A histidine on a strand of the target, a bacterial HypC/HybG/HupF family hydrogenase formation chaperone, places a polar ring among the largely hydrophobic side chains of the binding site. The starting design, an 81-residue minibinder, covers this site with three helices. All structures and effects on binding described here come from computation, and experiment might not bear them out.

Target sequence: MCLGIPGRVIEVHGEDPRMGVVDFDGVRREVCLAFAPDADVGQYVIVHVGFAISTVDEEEAARTLAVIRAIPDALAAELGADEEPPVPAGRHPAAGMEGTP

Starting binder sequence: SLPYYSFPSLWDYLLYLLRHNRREFIRGLRALRRADLRELDYLERRRRALGGPDPAIDYAIDIERRAIRAIDRYLRRLRNQ

Folding the sequences together gives this model.
């Protein structure tokens, strides 16, 4: 499940596109800032699959984080667990499902 | 460029494509947009079935909508350059 996680921009670098380092309560990830052209160091952003999709103020970031913390395992899934890469078409489940005992 | 299964996450794969293969990056963004649209459709149906507000579902819907809009704005800017 891909969510939007609020974090604080601690570094901005590069051009075309601009990239940043975003801090998610001590966990730091590189983020593409191409979708949030007004994002700068010290501001909060919502990050979806490695992209800052909007800037938010501190109050909205806190409210958003409170919602996410109420969802079991959501922060761990977005920050520490692998997202499954695109799955090749045509994969079938194991045969046992059709003949359930 | 490297295959998608060489990466631990969709996040890492898309950032790699951004740096190494713009054409494949754009295809990846379109695939992400389609996945976000499918998720939004699922969430909206689930929201209607509940018959009332749910903070987690409402948040997820808002995020999917923001993501789709952000991708669309970016892709449009690329076409206009």

Each variant is made from the best design so far, called the parent, and is compared with it.

Swapping L10N and W11K together in binder helix 1 leaves predicted binding about the same. Asparagine gives up the leucine's packing on target V49 and P86. Lysine keeps the hydrogen bond to the target E30 backbone and the contact with G50, but loses F24, R29, V31, V47 and V49, and the binder shifts. The contacts do not explain why these losses cost so little. The parent is retained.

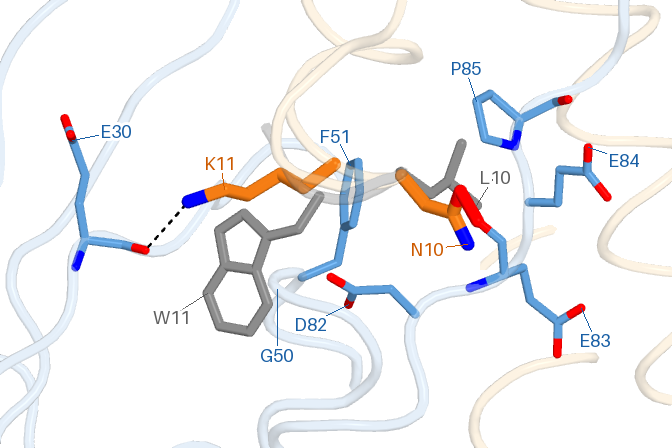
Binder swaps L10N and W11K near target E30, G50, E84 and P85, with old side chains gray, new ones orange and target residues blue. Dashes in these pictures mark polar contacts in a single prediction; some don't hold up in repeat predictions, and the text doesn't count them.

With Y59T in helix 3, predicted binding is stronger. The tyrosine hydrogen bonds to the backbone of target G4 and lies against T64, V67 and I68, whereas threonine keeps only V67. Binder D62 also ends up near the like-charged target E60. A smaller residue may sit more easily against this target helix, although the contacts offer no clear reason for the gain. This variant becomes the parent.

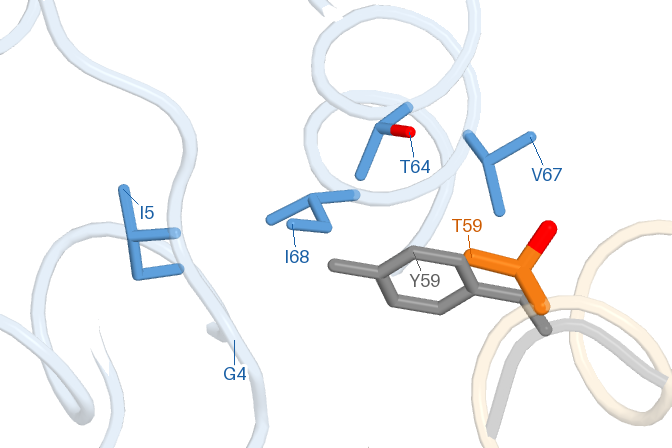
Y59T beside target G4, T64, V67 and I68.

The helix 1 swap L15R is expected to hurt and is dropped. Leucine only grazes the target, while arginine rests on target M19 and forms a salt bridge with E30. However, the binder moves, and its W11 trades target F24, R29 and the E30 backbone hydrogen bond for packing on M19 and E30. The rearrangement may cost more than the charge pair returns.

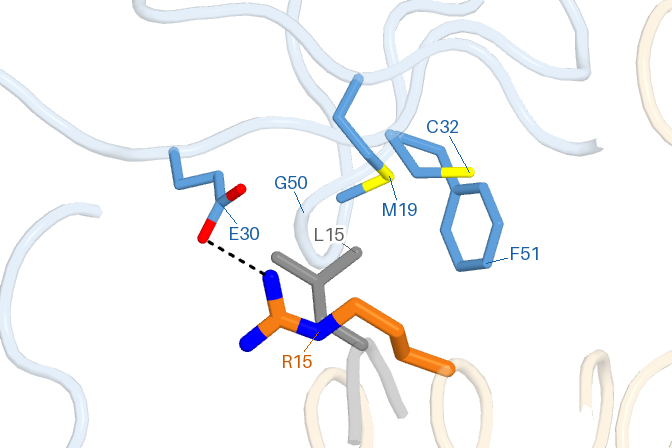
L15R with target M19, E30, C32, G50 and F51.

R19K, further along helix 1, makes no appreciable difference to predicted binding, and the parent stays. Both side chains form a salt bridge with target E30, so either positive group appears to serve. Binder Y4 gains a contact with target R91, to no evident benefit.

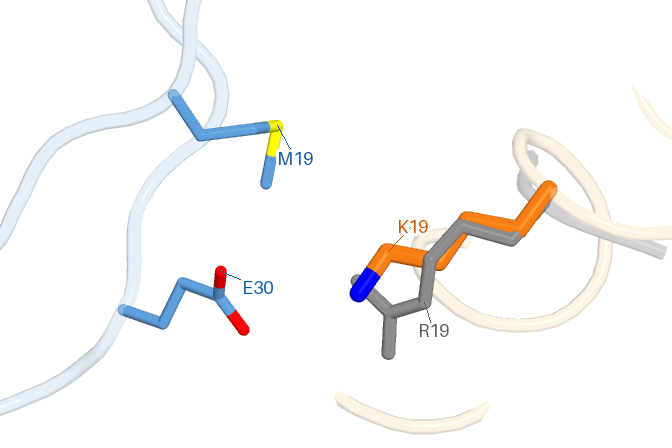
R19K next to target M19 and E30.

Predicted binding is weaker for L17P, which is not kept. Neither residue at this helix 1 position contacts the target consistently, but proline lacks the amide hydrogen that a helix relies on and probably distorts it. The binder settles differently: its L15 reaches target C32, while its W11 loses target V31, L79 and the E30 backbone hydrogen bond.

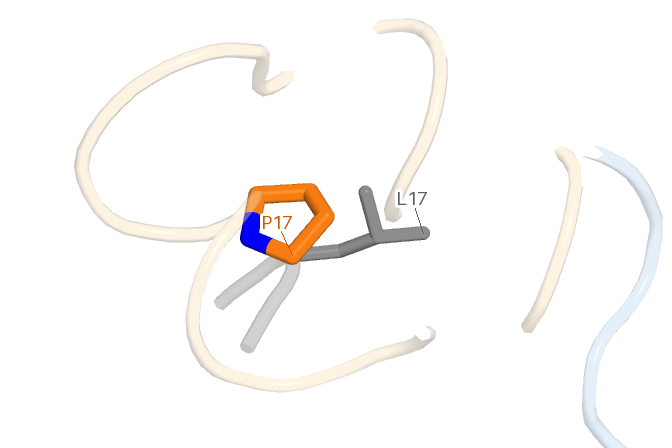
L17P, with the old binder overlaid on the new pose and no target residue near enough to draw.

A variant combining F25Y in helix 2 with E64R in helix 3 is expected to hurt. The phenylalanine packs against target F51, whereas tyrosine only brushes F35, perhaps because its hydroxyl suits this nonpolar patch poorly. Arginine goes beyond the glutamate's marginal contacts, lying against target C2 and hydrogen bonding to its backbone, but binder A31 loses target A94. The effects of the swaps cannot be separated, and neither is kept.

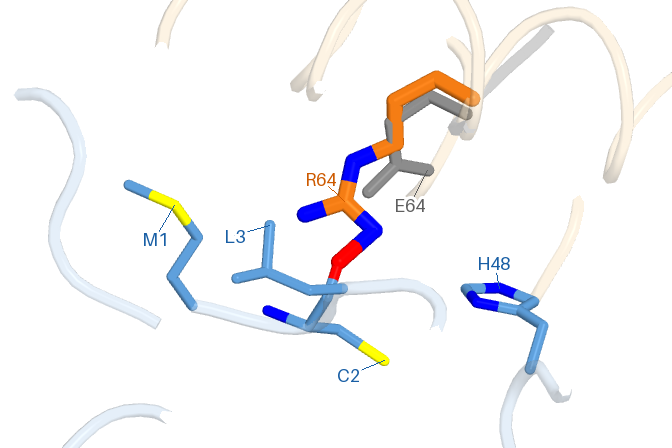
E64R among target M1, C2, L3 and H48.

For R27Q in helix 2, predicted binding is essentially unchanged. Glutamine gives up the arginine's contact with target H92, and binder A31 again loses target A94. These contacts with the target's C-terminal region seem to contribute little. The parent remains in place.

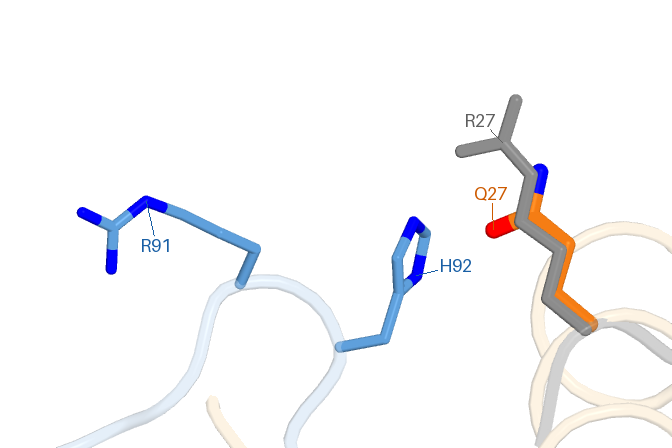
R27Q near target R91 and H92.

The neighboring swap G28H weakens predicted binding and is discarded. Glycine lies just within reach of target H92 and A94, and histidine finds no lasting partner. In helix 1, binder D12 loses its salt bridge to target R29, and binder W11 and L18 lose target L79 and C32, respectively. The added bulk may disturb how the helices sit on the site.

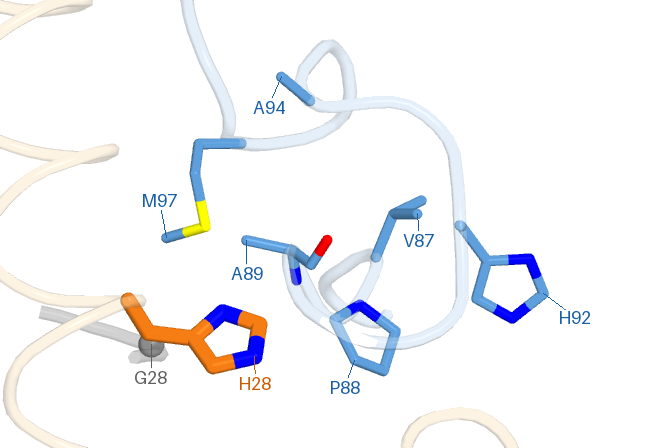
G28H with target P88, H92, A94 and M97.

Pairing L29N in helix 2 with A67L in helix 3 makes predicted binding much weaker. In the parent, binder L29 rests on target F35, and binder A67 fits against target H48 and I53. The variant cannot be placed reliably on the target, so its contacts are unknown. Lost hydrophobic packing, crowding or both could be responsible, and neither swap is carried forward.

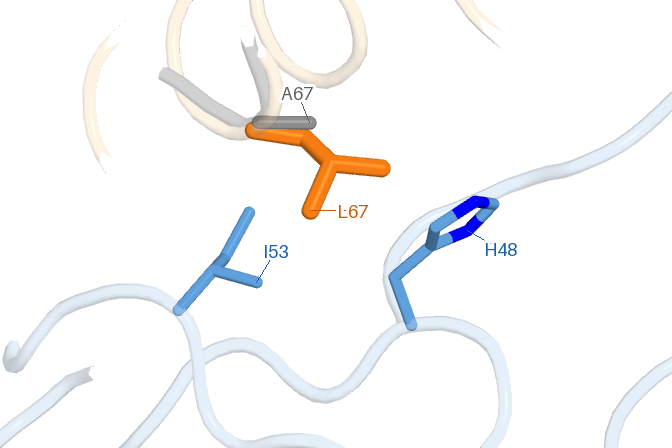
A67L beside target H48 and I53.

D36T in helix 2 is expected to hurt severely and is not adopted. Aspartate both hydrogen bonds to target H48 and packs against it, while threonine retains only the hydrogen bond. The binder shifts, its A31 leaves target A94, and its R77 loses a hydrogen bond to the target A34 backbone. The carboxylate's shape or charge may position the histidine in a way that a hydroxyl cannot.

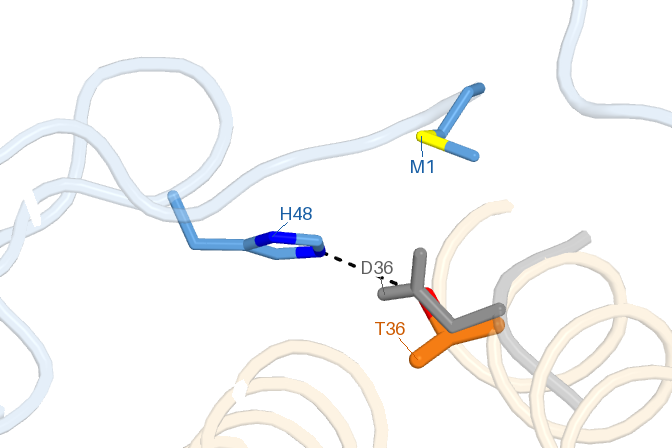
D36T with target M1 and H48.

With L15W in helix 1, predicted binding is stronger. Where leucine only skims the surface, tryptophan packs against target M19, E30, V31, C32, G50 and F51 and hydrogen bonds to the G50 backbone. Binder Y4, R19 and F25 gain target P86, P17 and F35, respectively, although binder W11 loses target F24, R29 and its bond to E30. A broad ring with a hydrogen bond donor appears to fill this patch better than leucine or the flexible, charged arginine. This variant is the new parent.

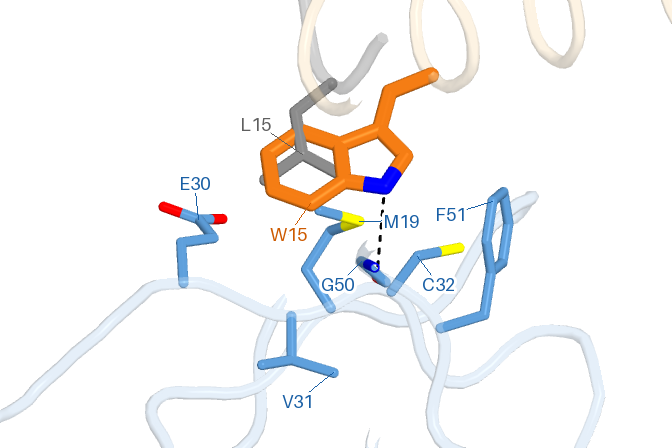
L15W among target M19, E30, V31, C32, G50 and F51.

One helical turn away, L18M leaves predicted binding about level, so the parent stands. Methionine keeps the leucine's contact with target P17 and extends to C32, A34 and F51. The cost of ordering a more flexible side chain may offset the extra packing.

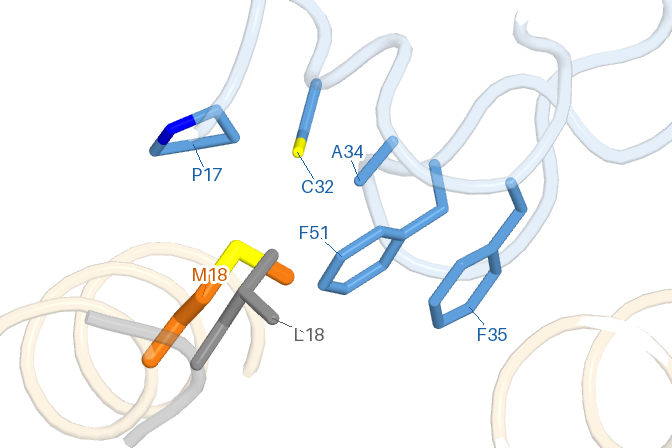
L18M with target P17, C32, A34 and F51.

S9V, in the loop before helix 1, is expected to hurt and is set aside. Serine lies at the edge of target E83, E84 and P85, whereas valine holds no stable contact, and binder Y4 and R19 lose target P86 and P17. Serine often caps the start of a helix, a role valine cannot fill, so the effect may arise within the binder.

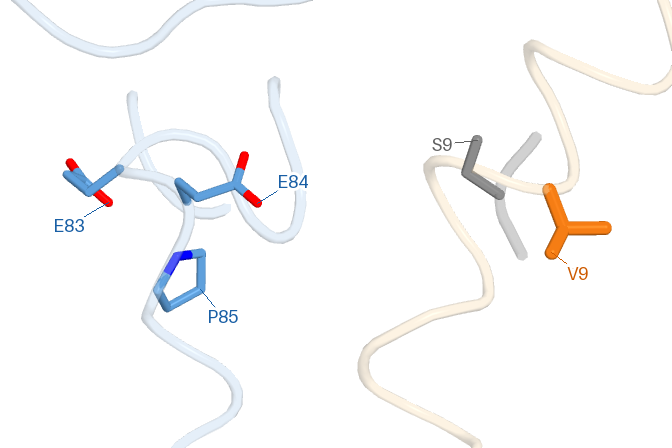
S9V near target E83, E84 and P85.

Predicted binding is far weaker with L29Y in helix 2, and the swap is dropped. Tyrosine gives up the leucine's packing on target F35 for glancing contacts with H48 and F51, and binder A70 loses target F35 as well. The larger, more polar ring probably fits poorly in the space that leucine occupies.

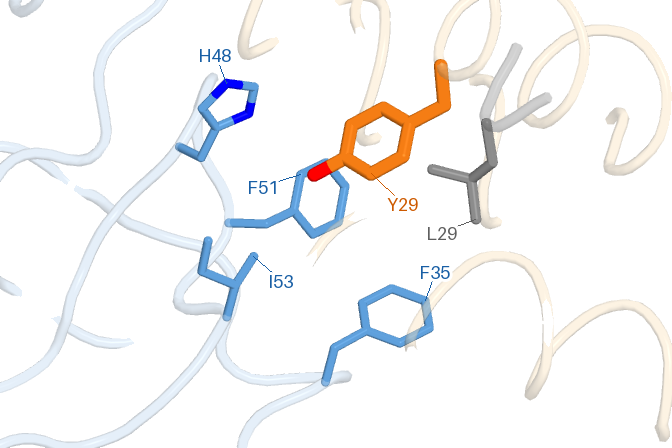
L29Y with target F35, H48, F51 and I53.

The helix 3 swap Y74L is expected to hurt greatly. The tyrosine lies against target A34 and F35, and with leucine no dependable binding arrangement emerges. This suggests that the target loop needs the reach or flat face of the aromatic ring. The parent keeps its tyrosine.

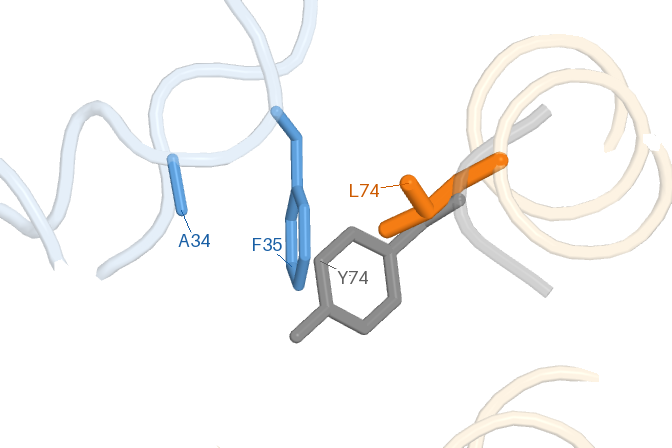
Y74L beside target A34 and F35.

Together, W11A and D12E in helix 1 are expected to help, and both pass into the parent. The tryptophan at this stage packs only on target V49 and G50, which alanine scarcely reaches, and neither acid at position 12 has a steady target partner. With binder W15 now on the adjoining patch, a second bulky ring may be unnecessary, and glutamate generally favors helices more than aspartate does. Neither swap can be credited alone.

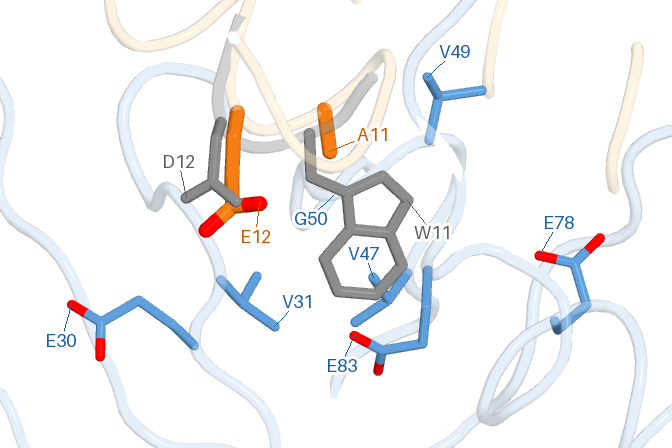
W11A and D12E near target E30, V31, V49 and G50.

Combining L18M in helix 1 with A67L in helix 3 gives much weaker predicted binding, and the parent is retained. Methionine again extends from target P17 to C32, A34 and F51. Leucine adds target I53 to the alanine's contact with H48, but binder Y74 loses target A34. Because L18M alone is neutral in an earlier parent and both variants containing A67L fare badly, crowding at position 67 is the likelier cause.

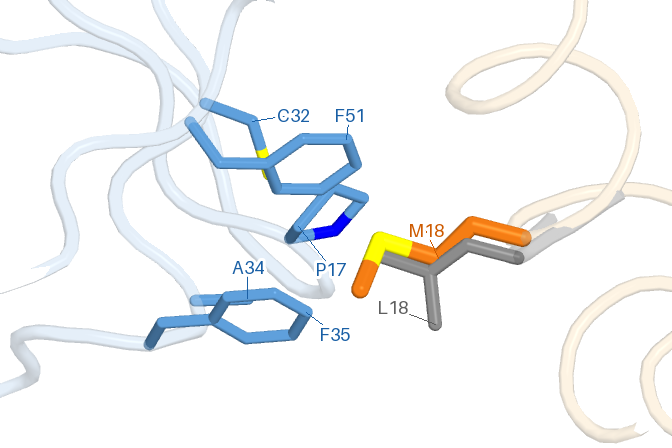
L18M beside target P17, C32, A34, F35 and F51.

The best design carries W11A, D12E, L15W and Y59T, and its predicted binding is much stronger than that of the starting design.

Final binder sequence: SLPYYSFPSLAEYLWYLLRHNRREFIRGLRALRRADLRELDYLERRRRALGGPDPAIDTAIDIERRAIRAIDRYLRRLRNQ

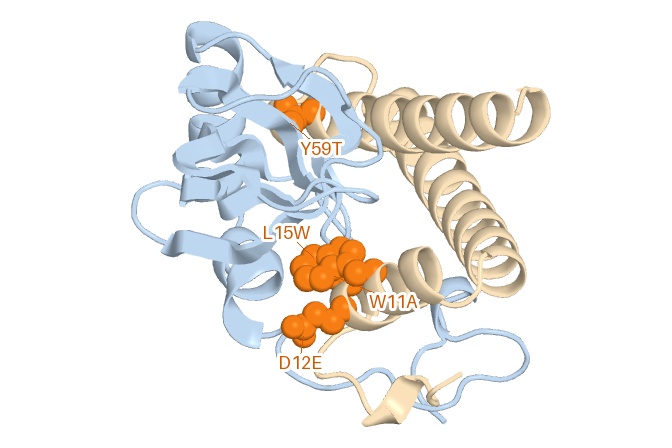
The final complex, with the target pale blue, the binder pale orange and the side chains from W11A, D12E, L15W and Y59T as orange spheres.

The predictions favor a binder that covers the target's hydrophobic surface around F35 and F51 and gives target H48 a well-placed polar partner. On the binder, this means tryptophan at 15 against target M19, C32, G50 and F51, leucine at 29 and tyrosine at 74 around target F35, and aspartate at 36 against target H48. Threonine is preferred to tyrosine at 59, facing target V67. Paired swaps give less certain support for phenylalanine at 25, a small residue at 67 and, once W15 is present, alanine at 11 with glutamate at 12.

Binder positions 18, 19 and 27 tolerate the single swaps tried there. The predictions disfavor proline within helix 1, valine at 9, arginine at 15 and added bulk at 28, 29 or, probably, 67. Extra contacts do not by themselves strengthen predicted binding, particularly when they displace neighboring side chains from the target.